Interviewer: The target is a single-stranded DNA-binding protein from Chryseobacterium, possibly just one domain of it: MVKPELTFICKIKEIFDLEVFSSGVKKRSINAMVLHRRKVEIFEISFYNKYVTEVDKLNKTGIFKIECIIRSEVFEDKKTEKNTYFTHIIGLTTIKIGNT

The starting antibody Fv is: VH: EVKLHQSGAELVNPGASVKISCKAPGYIITSGRVEWVKQRPGHGLEWIGEIYPYEGKTNYNEKFKDKATFTADTSSNTAYMQLSSLTSDDSAVYYCAKRSLRYWGQGTTVTVSS VL: DIELTQSPSSMYASLGERVTITCKASQDIDYSLNWFQQKPGKSPKTLIYHASSLADGVPSRFSGSGSGQDYSLIISSLEFEDMGIYYCLQSETLPYTFGGGTKLELK

The two are predicted to dock like this:
């Protein structure tokens, strides 16, 4: 059982199409605008495999609670021996909690 | 990482048609929509439209509805754009793209001889 | 169709200079404004999406701001590799439309 690490209360700015890789991996991403902040902040949240169906619950008119985990990806530039770190936000559950 | 590969440059006569292909090795390109963009020399970028292959749905920019036709072939994992009745105004670089223009092909130069 | 007016159409700037490029939409596009960089012979590369979100792999000297109809791309300290043409794109309403572009050249 995957335990969520963070939660967004958000509206949805963009819902991307399903991506299917030759490996069989499925991915579907969204761009979520976080509510109740002084500054507009928009985050990309990606749903994988069985979790892609959670995106079906989303639309651009609702307000949603989205539970996520965080994954790190590290790339090493062999010439400089420096690491580049990317933080990925991976969606687990979506619940509609209101309307905009 | 998604890399889109387009067919090569075309030199064509006025009035002819050309068909540009778009592929992505390692990726099922026809699982979601494919978008098409035009760039003329010295001009900016123009969104031509999009196709959703499994649904058969297309959305064309009205400017291009009588010029461009989108198709896709799931068995070959290839998206296509056909340009018809070519004129010098159609000489341009044409791109395929995915994920709301986040992933771009390398471009296909079409030159219509005068 | 939504018109995007980019300003300036071209400009010269020095290394280390702060550069601002603007994009004005003919109507409210609710943060659905994207910025692209294109170098000669290359495909466009996404820099900013949804007005202010930095795309992966894009240096932090790039930033975006704005709301409603008025948006800006900012390069905090110009580097040699930043030369090229910059385009804005609205993705709020079909058909998607691009600004006319801004050519950025070294002074």
């Amino acid at each position: 059982m995957v335990k969520p690490e963070l939660t967004f209360i958000c509206k949805i700015k963009e819902i991307f199409d399903l991506e299917v890789f030759s490996s069989g991996v499925k991915k579907r991403s969204i761009n979520a605008m976080v509510l109740h902040r002084r500054k507009v902040e928009i985050f990309e949240i990606s749903f994988y495999n069985k979790y892609v169906t959670e995106v079906d619950k989303l639309n651009k008119t609702g307000i949603f609670k989205i539970e996520c985990i965080i994954r790190s990806e590290v790339f090493e530039d062999k010439k400089t021996e420096k690491n580049t770190y990317f933080t990925h936000i991976i969606g687990l559950t979506t619940i509609k909690i209101g309307n905009t | 990482e998604v890399k889109l590969h387009q067919s090569g440059a075309e030199l064509v006569n006025p009035g002819a048609s050309v068909k540009i292909s778009c592929k992505a090795p390692g990726y099922i390109i026809t699982s979601g929509r494919v978008e098409w963009v035009k760039q003329r020399p010295g001009h900016g970028l123009e969104w031509i439209g999009e196709i959703y292959p499994y649904e058969g749905k297309t959305n064309y920019n009205e400017k291009f509805k009588d010029k461009a036709t989108f198709t896709a072939d799931t068995s070959s994992n290839t998206a296509y754009m056909q340009l018809s009745s070519l004129t010098s105004d159609d000489s341009a670089v044409y791109y395929c793209a995915k994920r709301s223009l986040r992933y771009w092909g390398q471009g296909t130069t079409v030159t219509v001889s005068s | 169709d939504i018109e995007l007016t980019q300003s300036p159409s071209s400009m010269y700037a020095s290394l280390g200079e702060r550069v601002t490029i603007t994009c004005k939409a003919s109507q409210d596009i609710d943060y659905s404004l994207n910025w692209f960089q294109q170098k000669p012979g290359k495909s466009p590369k996404t820099l900013i999406y949804h007005a202010s979100s930095l795309a992966d792999g894009v240096p932090s000297r790039f930033s975006g701001s704005g709301s409603g109809q008025d948006y800006s791309l900012i390069i905090s300290s110009l580097e040699f590799e930043d030369m090229g043409i910059y385009y804005c794109l609205q993705s709020e309403t079909l058909p998607y439309t691009f600004g006319g572009g801004t050519k950025l050249e070294l002074k």

Where is the site?

Designer: Mostly on strands, along the target's Lys13 to Ser22, Ser29 to Met33 and Val40 to Glu44, plus a patch around Phe75 and Phe86. Antibody residues carry H: or L: and are numbered sequentially along each chain; unprefixed residues are the target's. All structures and binding outcomes here are computed, not measured. The starting antibody has no reliably modelled position on the target.

Interviewer: The first step puts glycine in place of L:Asp30, phenylalanine in place of L:Tyr49 and isoleucine in place of L:Ser53. What happens?

Designer: There are no dependable contacts to begin with, and predicted binding is weaker. The variant also lacks a settled position, so the structure offers no explanation. The starting design remains the template, the best so far, on which each step builds.

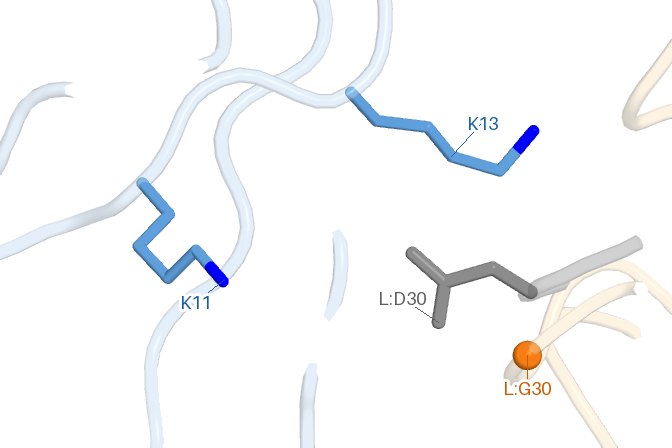
Glycine in place of L:Asp30 near Lys11 and Lys13, with old side chains gray, new ones orange and target residues blue. Here and below, any dashes link polar atoms that lie close in one sampled model; a bond that most other predictions lack is treated as absent in the text.

Interviewer: What about asparagine in place of H:Gly26, in CDR-H1?

Designer: The glycine has no assignable partner. The variant is a better predicted binder and becomes the template. H:Asn26 makes a backbone-to-backbone hydrogen bond with Ser22. Glycine could do that too, so any benefit may come through the loop's shape.

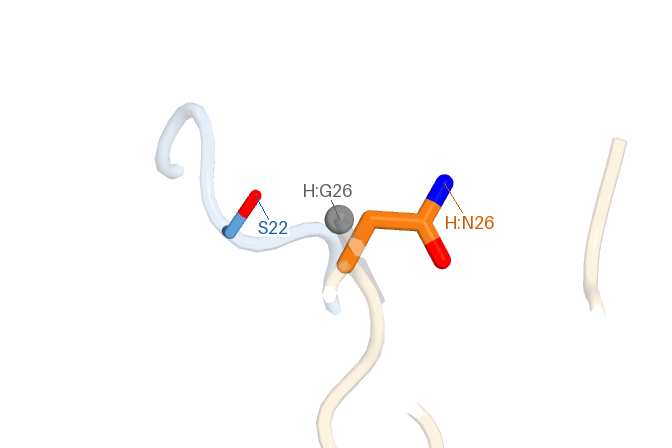
Asparagine in place of H:Gly26, with Ser22.

Interviewer: And phenylalanine in place of L:Ser53?

Designer: This CDR-L2 serine only grazes Ile42. The change is predicted to be severely damaging and is dropped. The antibody no longer docks convincingly, perhaps because the ring is too bulky there.

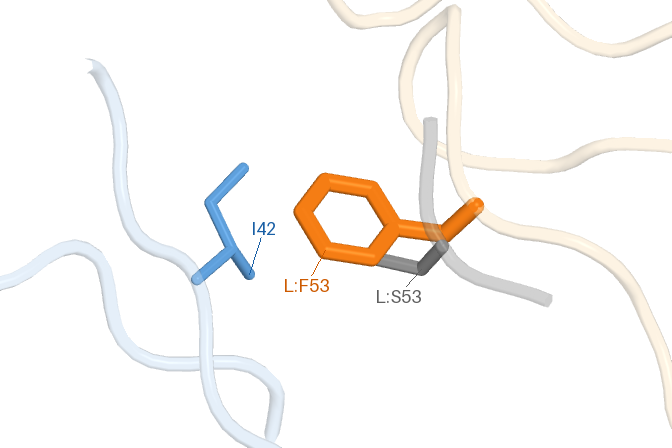
Phenylalanine in place of L:Ser53, with Ile42.

Interviewer: Further along that loop, how does isoleucine in place of L:Asp56 fare?

Designer: The aspartate has no consistent contact. Predicted affinity is higher, and the change is kept. L:Ile56 rests against Phe75 and Phe86, while H:Val2 now meets Phe21. A hydrophobic side chain probably suits that aromatic patch better than a carboxylate, which is costly to strip of water.

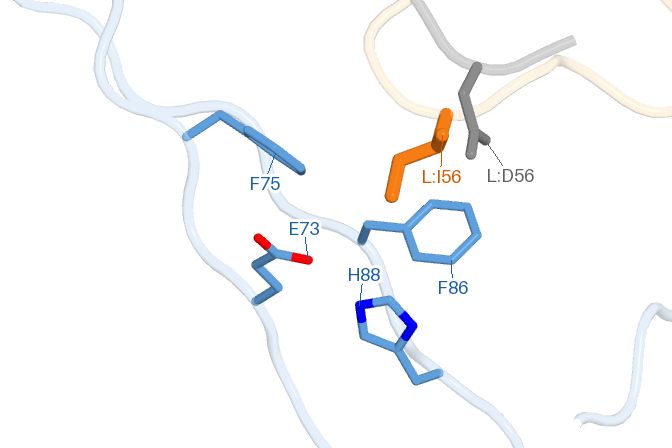
Isoleucine in place of L:Asp56, with Glu73, Phe75, Phe86 and His88.

Interviewer: Next come aspartate in place of L:Tyr49, glycine in place of L:Ser52 and valine in place of L:Ser53.

Designer: In the current template, the framework tyrosine brushes Asn31 and Glu44, L:Ser52 has no regular partner, and L:Ser53 hydrogen-bonds to the Ile42 backbone. The variant is predicted to bind more tightly, so all three are carried forward.

L:Asp49 hydrogen-bonds to Asn31, though it sits near the like-charged Glu44. L:Val53 lies against Ile42, and L:Gly52 makes no lasting contact. Hydrogen bonds to Glu14 disappear, but L:Tyr31 gains Met33, L:His50 gains Phe16 and H:Arg99 gains Glu19. Closer packing may explain the result, though no single change can take the credit.

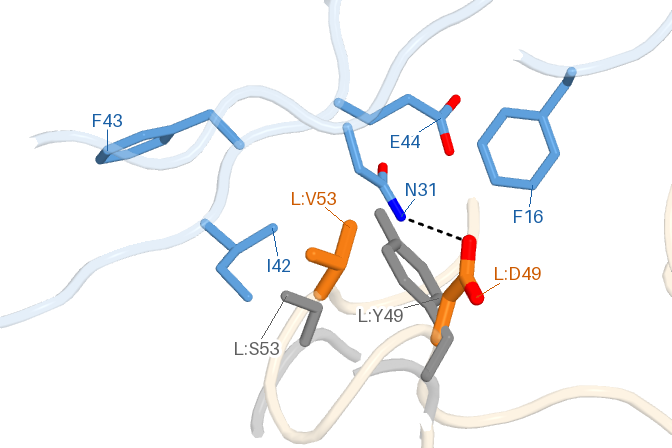
Aspartate in place of L:Tyr49 and valine in place of L:Ser53, with Phe16, Asn31, Ile42, Phe43 and Glu44.

Interviewer: What does glutamate in place of H:Arg102 do?

Designer: That CDR-H3 arginine forms a salt bridge with Glu44. Predicted binding is much weaker, and the arginine stays. The glutamate finds no stable partner, and L:His50 loses Phe16. The likely cause is that attraction to Glu44 gives way to repulsion.

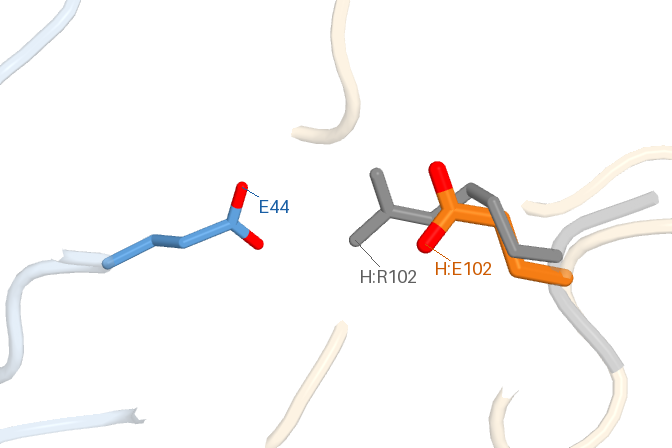
Glutamate in place of H:Arg102, with Glu44.

Interviewer: And arginine in place of L:Tyr31?

Designer: The tyrosine, in CDR-L1, covers Met33, Val40 and Ile42. This is a poorer predicted binder, so the template stands. Arginine retains only Val40, and amid shifts in the heavy chain the H:Arg102 salt bridge is lost. A broad ring seems to fit this hydrophobic patch better than a flexible, charged chain.

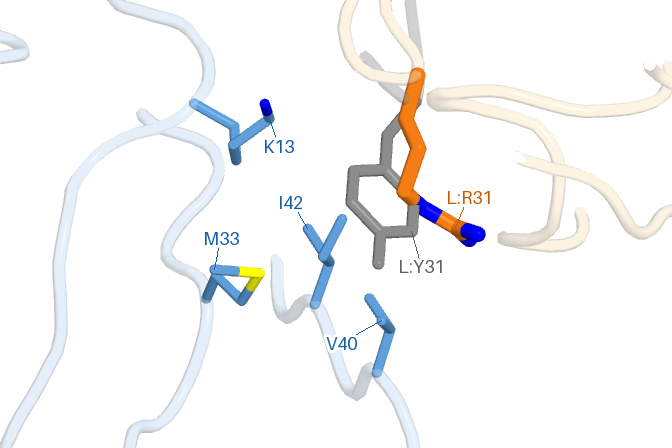
Arginine in place of L:Tyr31, with Lys13, Met33, Val40 and Ile42.

Interviewer: Suppose we have leucine in place of H:Tyr27, proline in place of L:Tyr31 and glycine in place of L:Ser32.

Designer: H:Tyr27 lies against Glu19 and Phe21, hydrogen-bonds to Glu19 and makes a backbone hydrogen bond to Ser22. L:Tyr31 covers its hydrophobic patch, and L:Ser32 hydrogen-bonds to Lys13. Predicted affinity is far lower, and nothing is kept. No trustworthy arrangement emerges. Removing aromatic anchors from both chains may be responsible, but the effects cannot be separated.

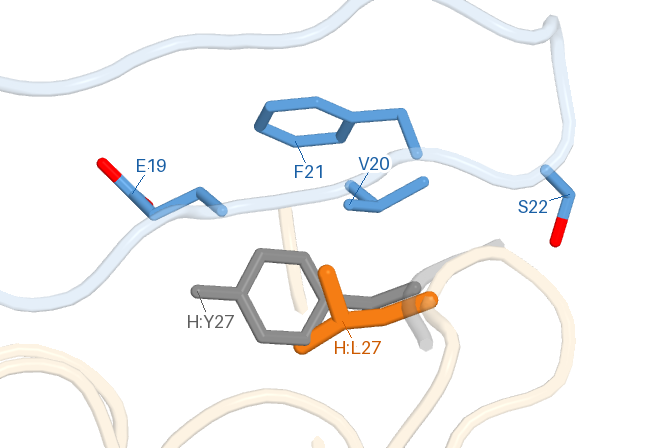
Leucine in place of H:Tyr27, laid onto the template's pose, with Glu19, Val20, Phe21 and Ser22.

Interviewer: How about aspartate in place of L:Ile29, methionine in place of L:Tyr31 and threonine in place of L:His50?

Designer: The isoleucine just reaches Lys13, and the tyrosine sits on Met33, Val40 and Ile42. The histidine nestles against Lys13, Glu14 and Phe16 and hydrogen-bonds to Asn31. The variant is predicted to bind far more weakly and is discarded.

Neither L:Asp29 nor L:Met31 holds a contact, and L:Thr50 only skims Phe16 and Asn31. L:Asp30 also loses Lys13, and L:Asp49 its bond to Asn31. Together, the changes appear to loosen much of the light chain's fit.

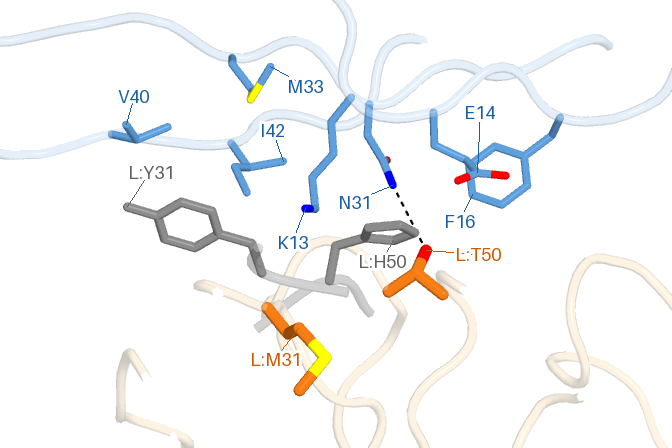
Threonine in place of L:His50 and methionine in place of L:Tyr31, with Lys13, Glu14, Phe16, Asn31, Met33, Val40 and Ile42.

Interviewer: In CDR-H3, what follows from glutamate in place of H:Arg99?

Designer: The arginine forms salt bridges with Glu19 and Glu44, hydrogen-bonds to Ser29 and leans on Phe16 and Glu19. The change is predicted to be very damaging and is not adopted. Glutamate still touches Glu19, but brings negative charge close to it and to Asp17. H:Pro25 and H:Tyr27 lose hydrogen bonds too, suggesting that repulsion unsettles neighbouring CDR-H1.

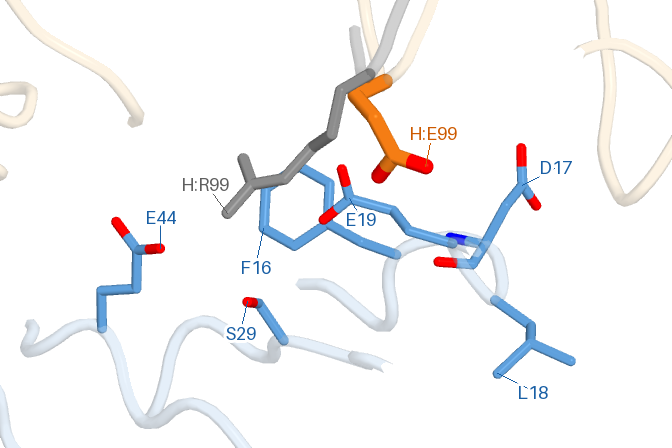
Glutamate in place of H:Arg99, with Phe16, Asp17, Leu18, Glu19, Ser29 and Glu44.

Interviewer: And valine in place of L:Leu54?

Designer: The leucine makes only glancing contact with Phe86. The change is predicted to be tolerated, with binding about the same, so the template is unchanged. Valine touches Phe86 just as lightly, although L:Ile56 loses a contact with His88. This position is probably peripheral.

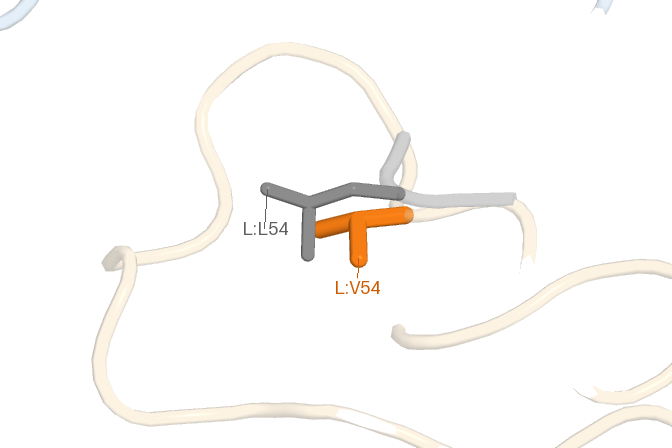
Valine in place of L:Leu54, with no target residue close enough to be drawn.

Interviewer: Now take phenylalanine in place of H:Tyr52, proline in place of L:Asp30 and threonine in place of L:Val53.

Designer: The tyrosine grazes Asp17, the aspartate holds Lys13 by a salt bridge and a backbone hydrogen bond, and the valine sits against Ile42. Predicted affinity is lower, so these are left behind.

H:Phe52 has no persistent contact, and L:Pro30 keeps the backbone bond without the salt bridge. L:Thr53 trades packing for a hydrogen bond to the Ile42 backbone, while L:Tyr31 loses Met33. Either the missing charge pair or the reduced packing could matter.

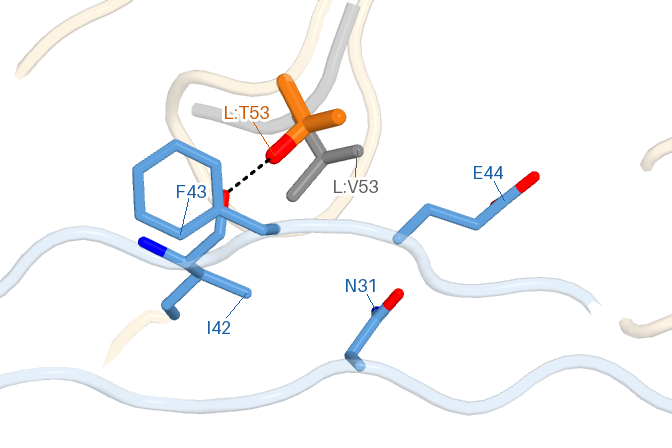
Threonine in place of L:Val53, with Asn31, Ile42, Phe43 and Glu44.

Interviewer: What about proline in place of H:Arg99?

Designer: Again the arginine starts out engaging Phe16, Glu19, Ser29 and Glu44. The variant is a far poorer predicted binder and is set aside. Its placement on the target becomes uncertain. Proline adds no negative charge, so losing the arginine's interactions may be enough, although proline could also distort the loop.

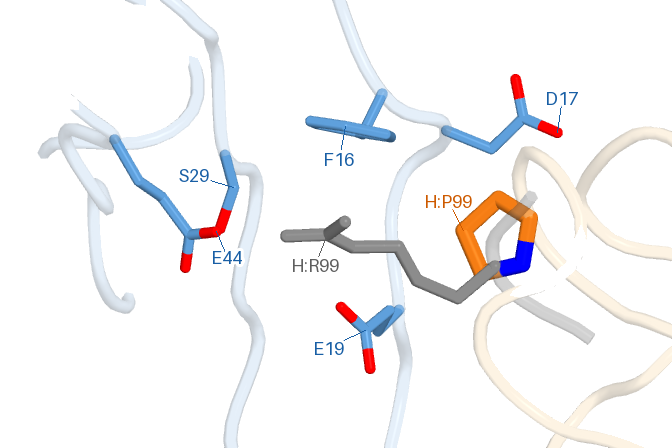
Proline in place of H:Arg99, with Phe16, Asp17, Glu19, Ser29 and Glu44.

Interviewer: And glutamate in place of both H:Tyr27 and H:Arg99, with alanine in place of H:Ser100?

Designer: The tyrosine contacts Glu19, Phe21 and Ser22, the arginine bridges Glu19 and Glu44, and the serine touches Phe16. Predicted binding is much weaker, and the template stays. The antibody has no well-defined position. Added acids near Glu19 probably repel it. Glutamate at H:99 is already predicted to be damaging alone, so this says little about the other changes.

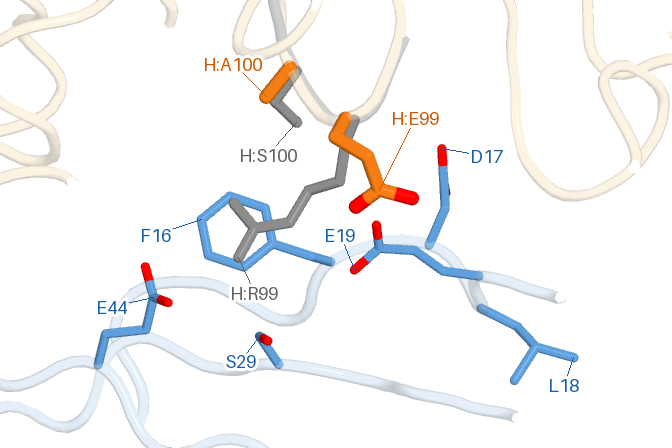
Glutamate in place of H:Arg99 and alanine in place of H:Ser100, laid onto the template's pose, with Phe16, Asp17, Leu18, Glu19, Ser29 and Glu44.

Interviewer: What does alanine in place of H:Gly32 do?

Designer: This CDR-H1 glycine lightly touches Asp17 and Leu18. The variant is predicted to bind more weakly, so glycine is retained. Alanine presses on Asp17 and some packing appears elsewhere, but hydrogen bonds go: H:Ser31 to Leu18, H:Arg33 to Asp17 and L:Ser32 to Lys13. The methyl group may nudge the loop out of alignment.

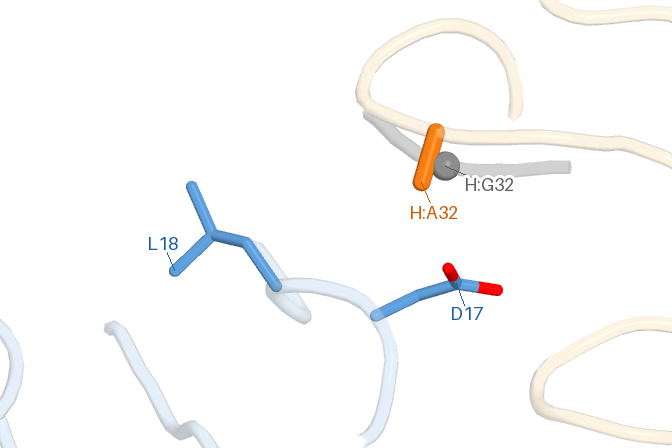
Alanine in place of H:Gly32, with Asp17 and Leu18.

Interviewer: Which design is best overall?

Designer: The one carrying H:Asn26, L:Asp49, L:Gly52, L:Val53 and L:Ile56. It is a far better predicted binder than the start, with a confidently modelled interface: VH: EVKLHQSGAELVNPGASVKISCKAPNYIITSGRVEWVKQRPGHGLEWIGEIYPYEGKTNYNEKFKDKATFTADTSSNTAYMQLSSLTSDDSAVYYCAKRSLRYWGQGTTVTVSS VL: DIELTQSPSSMYASLGERVTITCKASQDIDYSLNWFQQKPGKSPKTLIDHAGVLAIGVPSRFSGSGSGQDYSLIISSLEFEDMGIYYCLQSETLPYTFGGGTKLELK

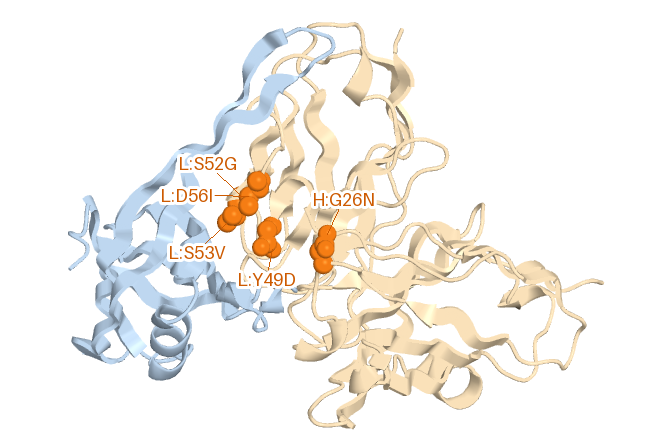
The whole final complex, with the target pale blue, the antibody pale orange and side chains that differ from the start as orange spheres.

Interviewer: So what does this target want from a binder?

Designer: The predictions favor arginines at H:99 and H:102, facing the acidic Glu19 and Glu44. They favor a CDR-H1 that hydrogen-bonds along Asp17 to Ser22, with asparagine at H:26 and glycine at H:32.

On the light chain, they favor hydrophobic cover: tyrosine at L:31 over Met33, Val40 and Ile42, and isoleucine at L:56 against Phe75, Phe86 and His88. Support for H:Tyr27 on Glu19 and Phe21, L:His50 on Phe16, L:Asp49 at Asn31, a compact L:Val53 on Ile42 and L:Asp30 paired with Lys13 is less direct, coming from grouped changes.

They argue against acids at H:99 or H:102, proline at H:99, arginine at L:31, a bulky ring at L:53 and even a methyl group at H:32.